# Ribosome-binding factor A and a nanobody: edits at the interface

Target, ribosome-binding factor A from Spirochaetota (possibly one domain of it): MAENIRLRRVESSIQNEIGMMILRQMIKDPRVTETMTVTRVEVSKDIAYAKVYISSLAGEHSLEEGVQALNHAAGFIQARVARQIKTKNTPKLRFFEDHSIELGVEMTRKLEELDR

Starting nanobody: EVQLVESGGGLVQAGESLRLSCAASGSIAGALLVGWYRQPPGKQREGVAAILLQRIIIYAESVKGRFAISKANAKNTVYLQMNSLRPEDTAVYYCKVIYRGKEYWGQGTQVTVSS

Predicted starting complex, target first:
Amino acid sequence: MAENIRLRRVESSIQNEIGMMILRQMIKDPRVTETMTVTRVEVSKDIAYAKVYISSLAGEHSLEEGVQALNHAAGFIQARVARQIKTKNTPKLRFFEDHSIELGVEMTRKLEELDR
Amino acid sequence: EVQLVESGGGLVQAGESLRLSCAASGSIAGALLVGWYRQPPGKQREGVAAILLQRIIIYAESVKGRFAISKANAKNTVYLQMNSLRPEDTAVYYCKVIYRGKEYWGQGTQVTVSS
């Protein structure tokens, strides 16, 4: 019970910190754009690793390159996250593409074309 | 074309509250980002709070728990409620919107917090 609340708080903190790092353009790689968004974070029970899901409306090839850049910068990002979550162990970060928002937008556009 | 106009800034004492408003000249309902940035004296503009993809809200750590971003799509307006203000919150505050791939900024409103 208390462990699940703690994990959710860690996940929320990671989402917020990484989102703000992107918003503030702290990751100096042109493949990472301001519109890339952390949509979900999954932290392991032991807080040893975290899966970070990223969405973008710039298209799949742009999202793929952005995720590659984030994984390349994972150590830098982990170091800054460590300052925020105040745990003994800071999770190793792996970044993944999240196409769920992109798919939802495309379906809405198709429905608008059909809804005459 | 979206024009953004901030209001609600001013001079206040530490611990007091202000609410900033950002009125948009057109719809912001589909915006990929609506957010507040600030430029403290002698420093670069920095992100403070944002609503991403219409639903994901993020805050700078220094303002979490004190500031609240919201929007009213029917009024084409973005808000920043600022509570428990501190002297380090002194800055020009800017509204930003990213809509249909274009970035729009307001001209800013000054917030000064005295001790």

The structures and the binding outcomes here are all computed: they reflect how good each interface is predicted to be, and no experiment stands behind them.

## Ile56→Trp

What happens when Ile56, in the binder's CDR2, becomes tryptophan?

The edit is predicted to bind far more weakly, so the starting design remains the running best. There, Ile56 packs against the target's Thr37 and Thr39. With Trp56 the model finds no placement it can trust, so the new contacts can't be read. Tryptophan is much larger than isoleucine, and this design may lack room for it.

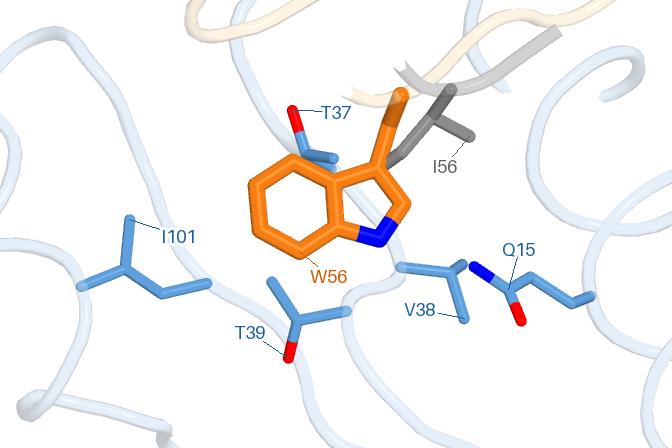
Close-up of Ile56→Trp, with the old side chain gray, the new one orange and the target's Gln15, Thr37, Val38, Thr39 and Ile101 blue. These views use one predicted model apiece and draw its polar contacts as dashes; the text goes by what most predictions agree on, which may be fewer bonds.

## Ile98→Leu

Does it matter which greasy side chain sits at position 98 in CDR3?

It seems to: Ile98→Leu is predicted to bind more weakly, and the starting design stays in place. Ile98 packs on the target's Thr35, whereas Leu98 turns to Leu57. The binder's Leu33 also picks up Leu57, while its Ala50 loses the target's Leu23. The two side chains are equally oily and similar in size, so the difference probably lies in their shape.

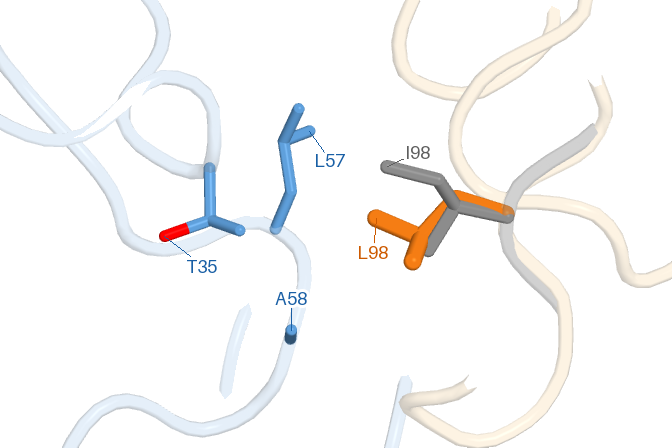
Close-up of Ile98→Leu, the old binder laid onto the new pose, with the target's Thr35, Leu57 and Ala58.

## Glu103→Leu

Glu103, in CDR3, lies near the target's Glu34, negative beside negative. What if its charge is removed?

Glu103→Leu is predicted to bind about equally well, which leaves the running best unchanged. Leu103 makes only slight contact with Glu34 and Thr35. Elsewhere, the binder's Leu33 gains Leu57 and its Leu53 gains Thr39, but Tyr37 loses a hydrogen bond to Glu34, Ala50 loses Leu23, Leu52 loses Thr37, and Arg38 comes near the target's like-charged Arg24. Relief from one repulsion may be offset by these losses.

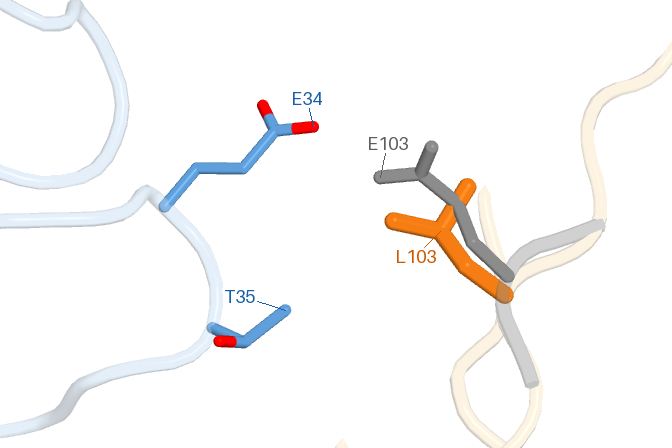
Close-up of Glu103→Leu, the old binder laid onto the new pose, with the target's Glu34 and Thr35.

## Ala50→Val

Can the small Ala50, at the start of CDR2, grow a little?

Ala50→Val is predicted to bind far more weakly, and the starting design is kept. Ala50 packs on the target's Leu23. The model gives no dependable arrangement for Val50, so its contacts are unknown. Valine is just as nonpolar but bulkier, which suggests that space is tight here.

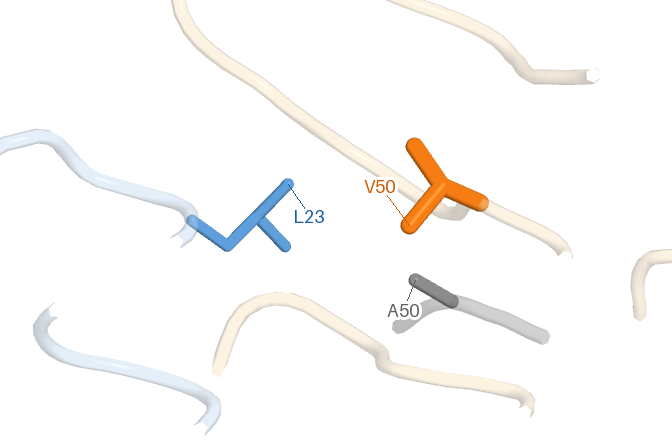
Close-up of Ala50→Val, with the target's Leu23.

## Ile98→Glu

What does a negative charge do at position 98, where isoleucine packs on the target's Thr35?

Ile98→Glu is predicted to bind far more weakly, so the running best does not move. No reliable pose emerges for Glu98. The edit swaps an oily side chain for a charged one, and the target's acidic Glu34 is next to Thr35 in sequence, so repulsion is a likely part of the trouble.

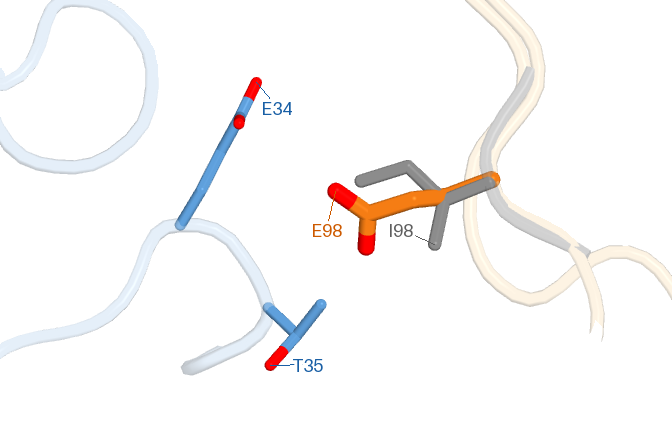
Close-up of Ile98→Glu, the variant laid onto the earlier design's pose, with the target's Glu34 and Thr35.

## Leu52→Asn

Would a polar side chain suit CDR2 position 52, which faces the target's Thr37?

Leu52→Asn is predicted to bind far more weakly, and the starting design carries on. Leu52 packs on Thr37; Asn52 comes without a placement worth interpreting. Threonine has a methyl group as well as a hydroxyl, and leucine's oily surface probably suits it better than asparagine's polar amide.

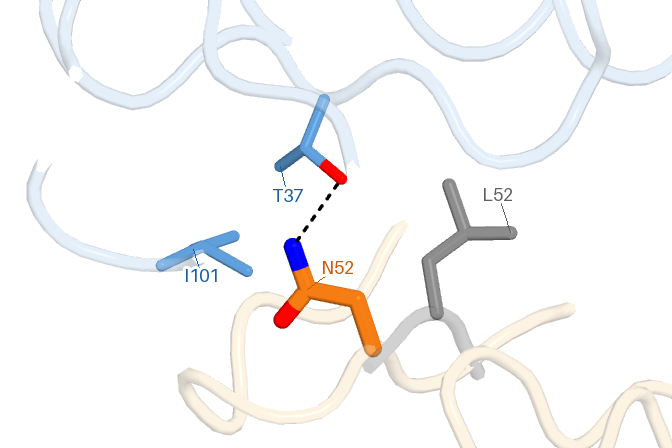
Close-up of Leu52→Asn, with the target's Thr37 and Ile101.

## Tyr59→Ile

Tyr59, late in CDR2, hydrogen-bonds to the target's Asn16 through its backbone. What changes if the side chain becomes isoleucine?

Tyr59→Ile is predicted to bind more tightly and becomes the running best. The backbone hydrogen bond to Asn16 survives, as it can when only the side chain changes. The binder's Leu32 gains Ala58, while Tyr37 loses its hydrogen bond to Glu34. These mixed shifts do not clearly explain the gain.

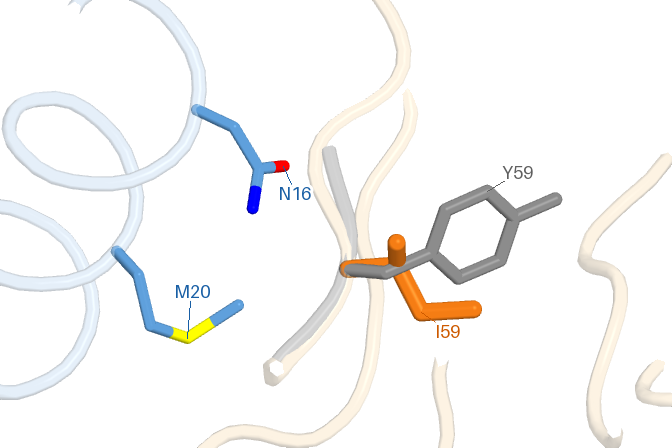
Close-up of Tyr59→Ile, with the target's Asn16 and Met20.

## Ile58→Tyr

With Ile59 now in place, what of its neighbour, Ile58, which packs on the target's Gly19, Met20 and Leu23?

Ile58→Tyr is predicted to bind far more weakly; the Ile59 design is retained. The model cannot place Tyr58 with confidence, so nothing firm can be said about its contacts. Tyrosine is larger and carries a polar hydroxyl, and either feature could disturb this close, nonpolar packing against the target's helix.

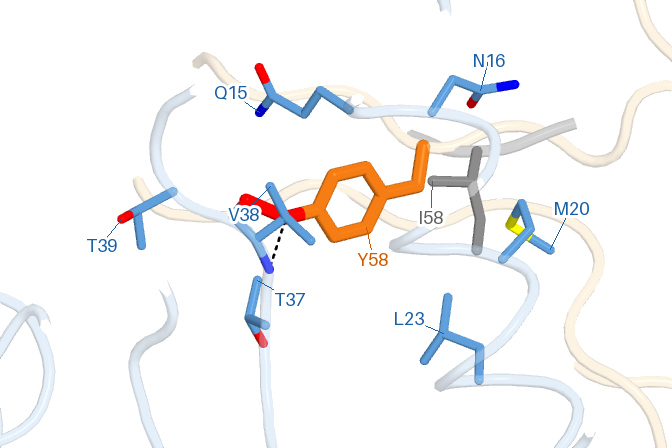
Close-up of Ile58→Tyr, with the target's Gln15, Asn16, Met20, Leu23, Thr37, Val38 and Thr39.

## Ile56→Val

How much does position 56 depend on the full length of isoleucine?

Rather little, it appears: Ile56→Val is predicted to bind about as tightly, so the running best stands. Ile56 touches Thr37 and Thr39, and the shorter Val56 keeps only Thr37. Meanwhile the binder's Tyr37 gains a hydrogen bond to Glu34, which may make up for the lost packing.

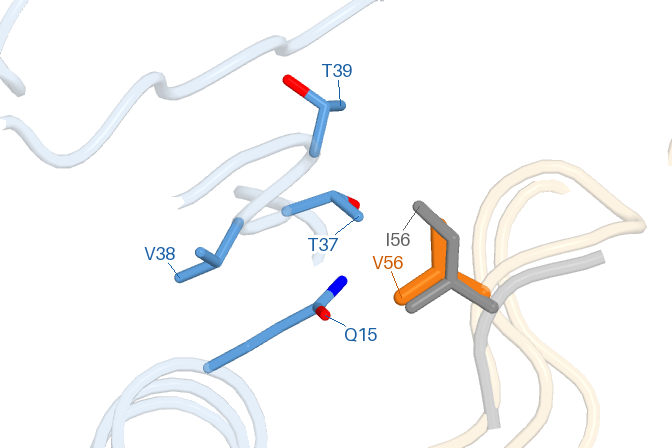
Close-up of Ile56→Val, with the target's Gln15, Thr37, Val38 and Thr39.

## Ala50→Leu with Ile58→Thr

What if bulk is added at position 50 and oiliness reduced at position 58 in the same round?

The pair, Ala50→Leu and Ile58→Thr, is predicted to bind far more weakly and is not carried forward. Before the edits, Ala50 packs on Leu23, and Ile58 on Gly19, Met20 and Leu23. Afterwards neither position has a trustworthy pose. Crowding by leucine and the polarity of threonine are both plausible causes, but this round cannot separate them.

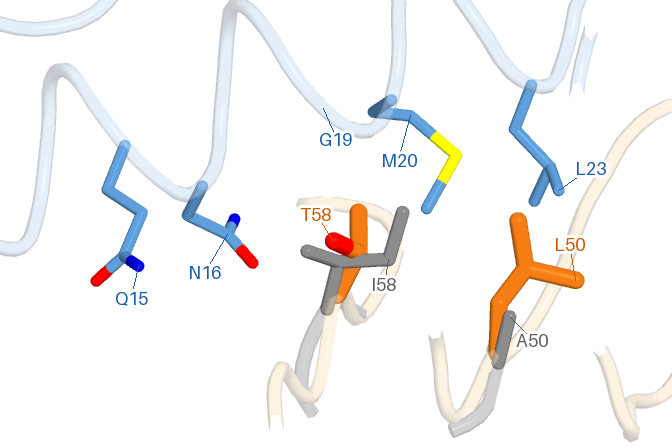
Close-up of Ala50→Leu and Ile58→Thr, the variant laid onto the earlier design's pose, with the target's Gln15, Asn16, Gly19, Met20 and Leu23.

## Ile58→Val

And if position 58 stays nonpolar but becomes slightly smaller?

Ile58→Val is predicted to bind more tightly, and it joins Ile59 in the running best. Val58 still packs on Gly19 and Met20 but gives up Leu23, while the binder's Ile98 gains contact with Glu34. A slightly smaller side chain may simply fit better against the helix.

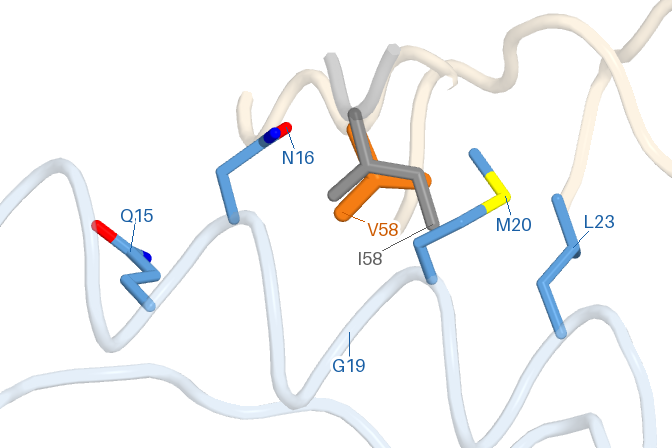
Close-up of Ile58→Val, with the target's Gln15, Asn16, Gly19, Met20 and Leu23.

## Val58→Gln with Ile59→Asn

Can this end of CDR2 take two polar amides side by side?

Val58→Gln and Ile59→Asn together are predicted to bind far more weakly, and the running best keeps Val58 and Ile59. In that design Val58 packs on Gly19 and Met20, and Ile59 makes its backbone hydrogen bond to Asn16. The variant has no pose to rely on. Swapping two oily side chains for polar ones is the likely problem, though either edit could be chiefly to blame.

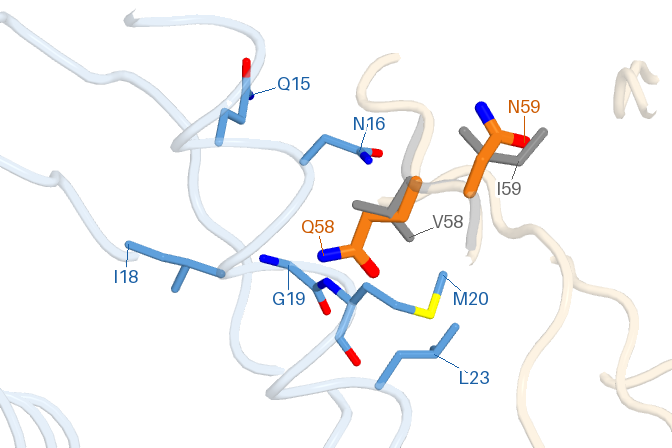
Close-up of Val58→Gln and Ile59→Asn, the variant laid onto the earlier design's pose, with the target's Asn16, Gly19, Met20, Leu23 and nearby residues.

## Leu33→Pro

What does proline do at position 33 in CDR1, where leucine packs on the target's Glu34?

Leu33→Pro is predicted to bind more weakly, so leucine stays. Pro33 has only a faint contact with Glu34 and Thr35. Proline is smaller than leucine and stiffens the backbone, and both properties could cost the loop its packing.

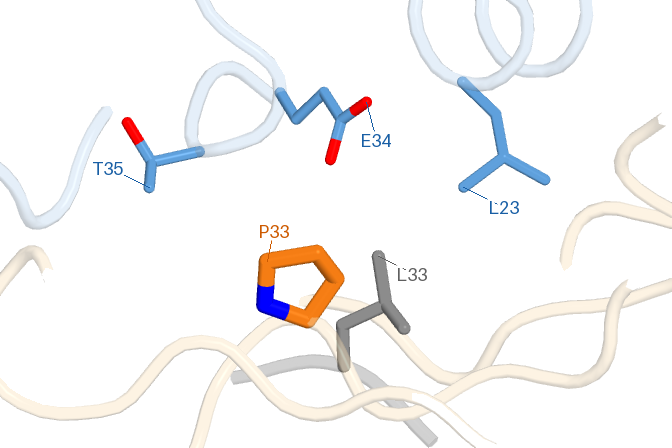
Close-up of Leu33→Pro, with the target's Leu23, Glu34 and Thr35.

## Leu53→Phe

Does a larger, aromatic side chain at CDR2 position 53 improve matters by touching more of the target?

Leu53→Phe is predicted to bind more weakly, and the running best is unchanged. Yet Phe53 keeps Thr37, Leu57 and Ile101 and adds Ser55 and Ser56. Elsewhere, the binder's Glu46 loses its salt bridge with the target's Arg24. That loss may outweigh the added packing, a reminder that more contacts need not mean a better interface.

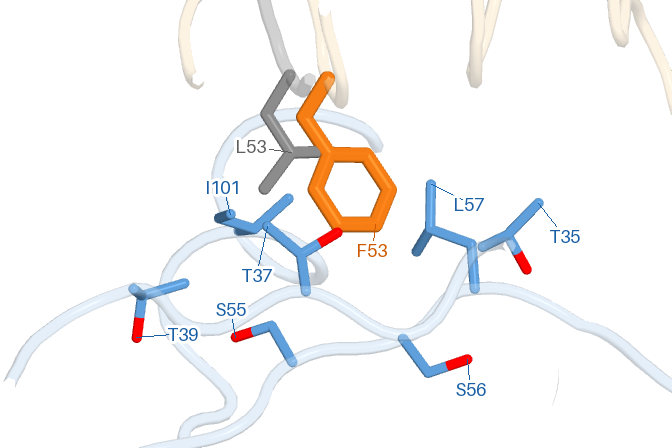
Close-up of Leu53→Phe, with the target's Thr35, Thr37, Thr39, Ser55, Ser56, Leu57 and Ile101.

## Lys96→Arg

Lys96, in CDR3, forms a salt bridge with the target's Glu34. Is arginine, also positive, an equal substitute?

Not by this prediction: Lys96→Arg is expected to bind more weakly, and lysine is kept. Arg96 preserves the salt bridge, but Leu33 and Ile98 both lose their packing on Glu34, and Glu46 loses its salt bridge with Arg24. The bulkier arginine may disturb its surroundings even though the charge is right.

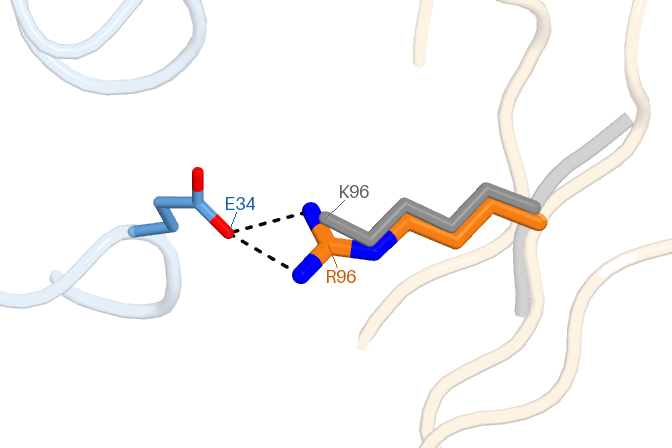
Close-up of Lys96→Arg, with the target's Glu34.

## Ile56→Trp with Glu103→Arg

What if tryptophan returns at position 56, now beside Val58 and Ile59, while Glu103 becomes arginine?

Together, Ile56→Trp and Glu103→Arg are predicted to bind more tightly, and the pair enters the running best. Trp56 packs on Thr37, Thr39 and Ile101, and its side chain hydrogen-bonds to the backbone of Thr39. Arg103 turns a clash of like charges with Glu34 into a salt bridge. Leu32 gains Thr35; Leu33 trades Glu34 for Leu23, and Leu53 loses Ile101. Opposite charges plausibly help at 103, but the pair's gain cannot be divided between the two edits.

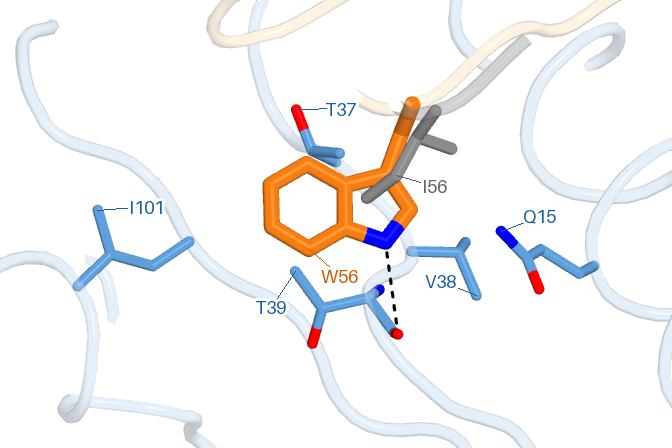
Close-up of position 56 in the round with Ile56→Trp, with the target's Gln15, Thr37, Val38, Thr39 and Ile101.

## Ile59→Val

Can position 59 be trimmed from isoleucine to valine?

Ile59→Val is predicted to bind about equally well, so isoleucine stays. The backbone hydrogen bond to Asn16 is present in both. The two side chains are alike in character, and a small loss of size appears to matter little here.

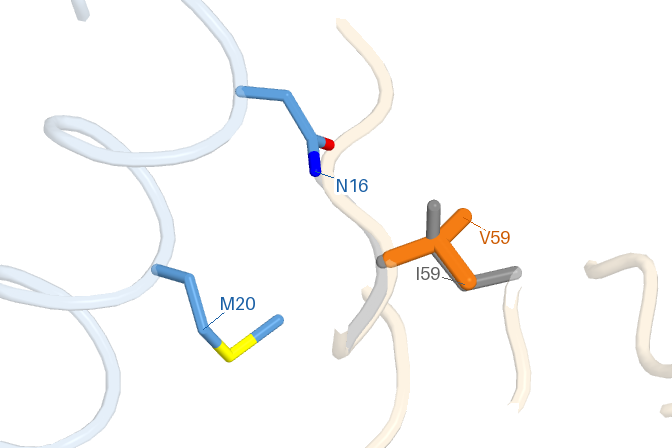
Close-up of Ile59→Val, with the target's Asn16 and Met20.

## The design that emerges

Which design stands at the end? The one carrying Trp56, Val58, Ile59 and Arg103, which is predicted to bind far more tightly than the starting nanobody.

Final nanobody: EVQLVESGGGLVQAGESLRLSCAASGSIAGALLVGWYRQPPGKQREGVAAILLQRWIVIAESVKGRFAISKANAKNTVYLQMNSLRPEDTAVYYCKVIYRGKRYWGQGTQVTVSS

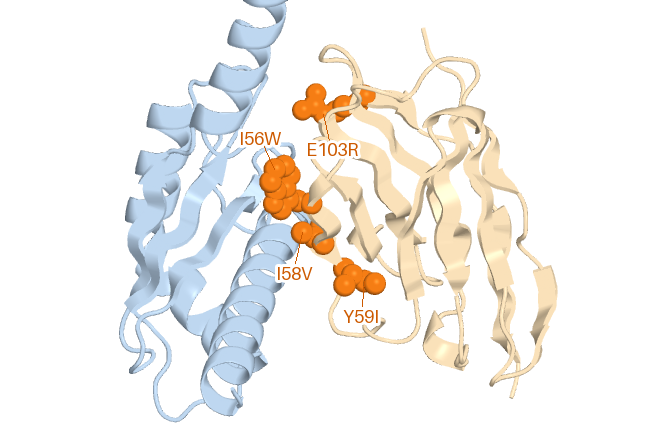
The whole final complex, with the target pale blue, the binder pale orange and the side chains that differ from the start shown as orange spheres.

## What this target wants from a binder

Where should a designer look first? The predictions favor a snug, nonpolar CDR2 against the target's helix residues Gly19, Met20 and Leu23. Position 50 is best left as alanine: valine fails there, and leucine fails in company with another edit. Position 58 favors valine over isoleucine, and tyrosine does badly. At 59, isoleucine and valine serve equally well and both improve on tyrosine's showing, while the backbone holds Asn16. Polar replacements at 58 and 59 fared poorly only in combined edits, so their separate costs remain uncertain.

What suits the strand residues Thr37 and Thr39? Leucine at 52 and 53 is favored over the asparagine and phenylalanine tried there. Position 56 accepts isoleucine or valine. Tryptophan succeeds only in the later design alongside Arg103, so it should not be treated as a safe edit by itself.

And around the acidic Glu34? Positive charge is favored: Lys96 is preferred to arginine, and Arg103 looks promising, though its own share of the gain is untested. Leucine at 33 is preferred to proline. At 98, isoleucine is preferred to leucine, and a negative charge is best avoided. Finally, Glu46 should stay free to pair with Arg24, since two of the weaker variants lose that salt bridge.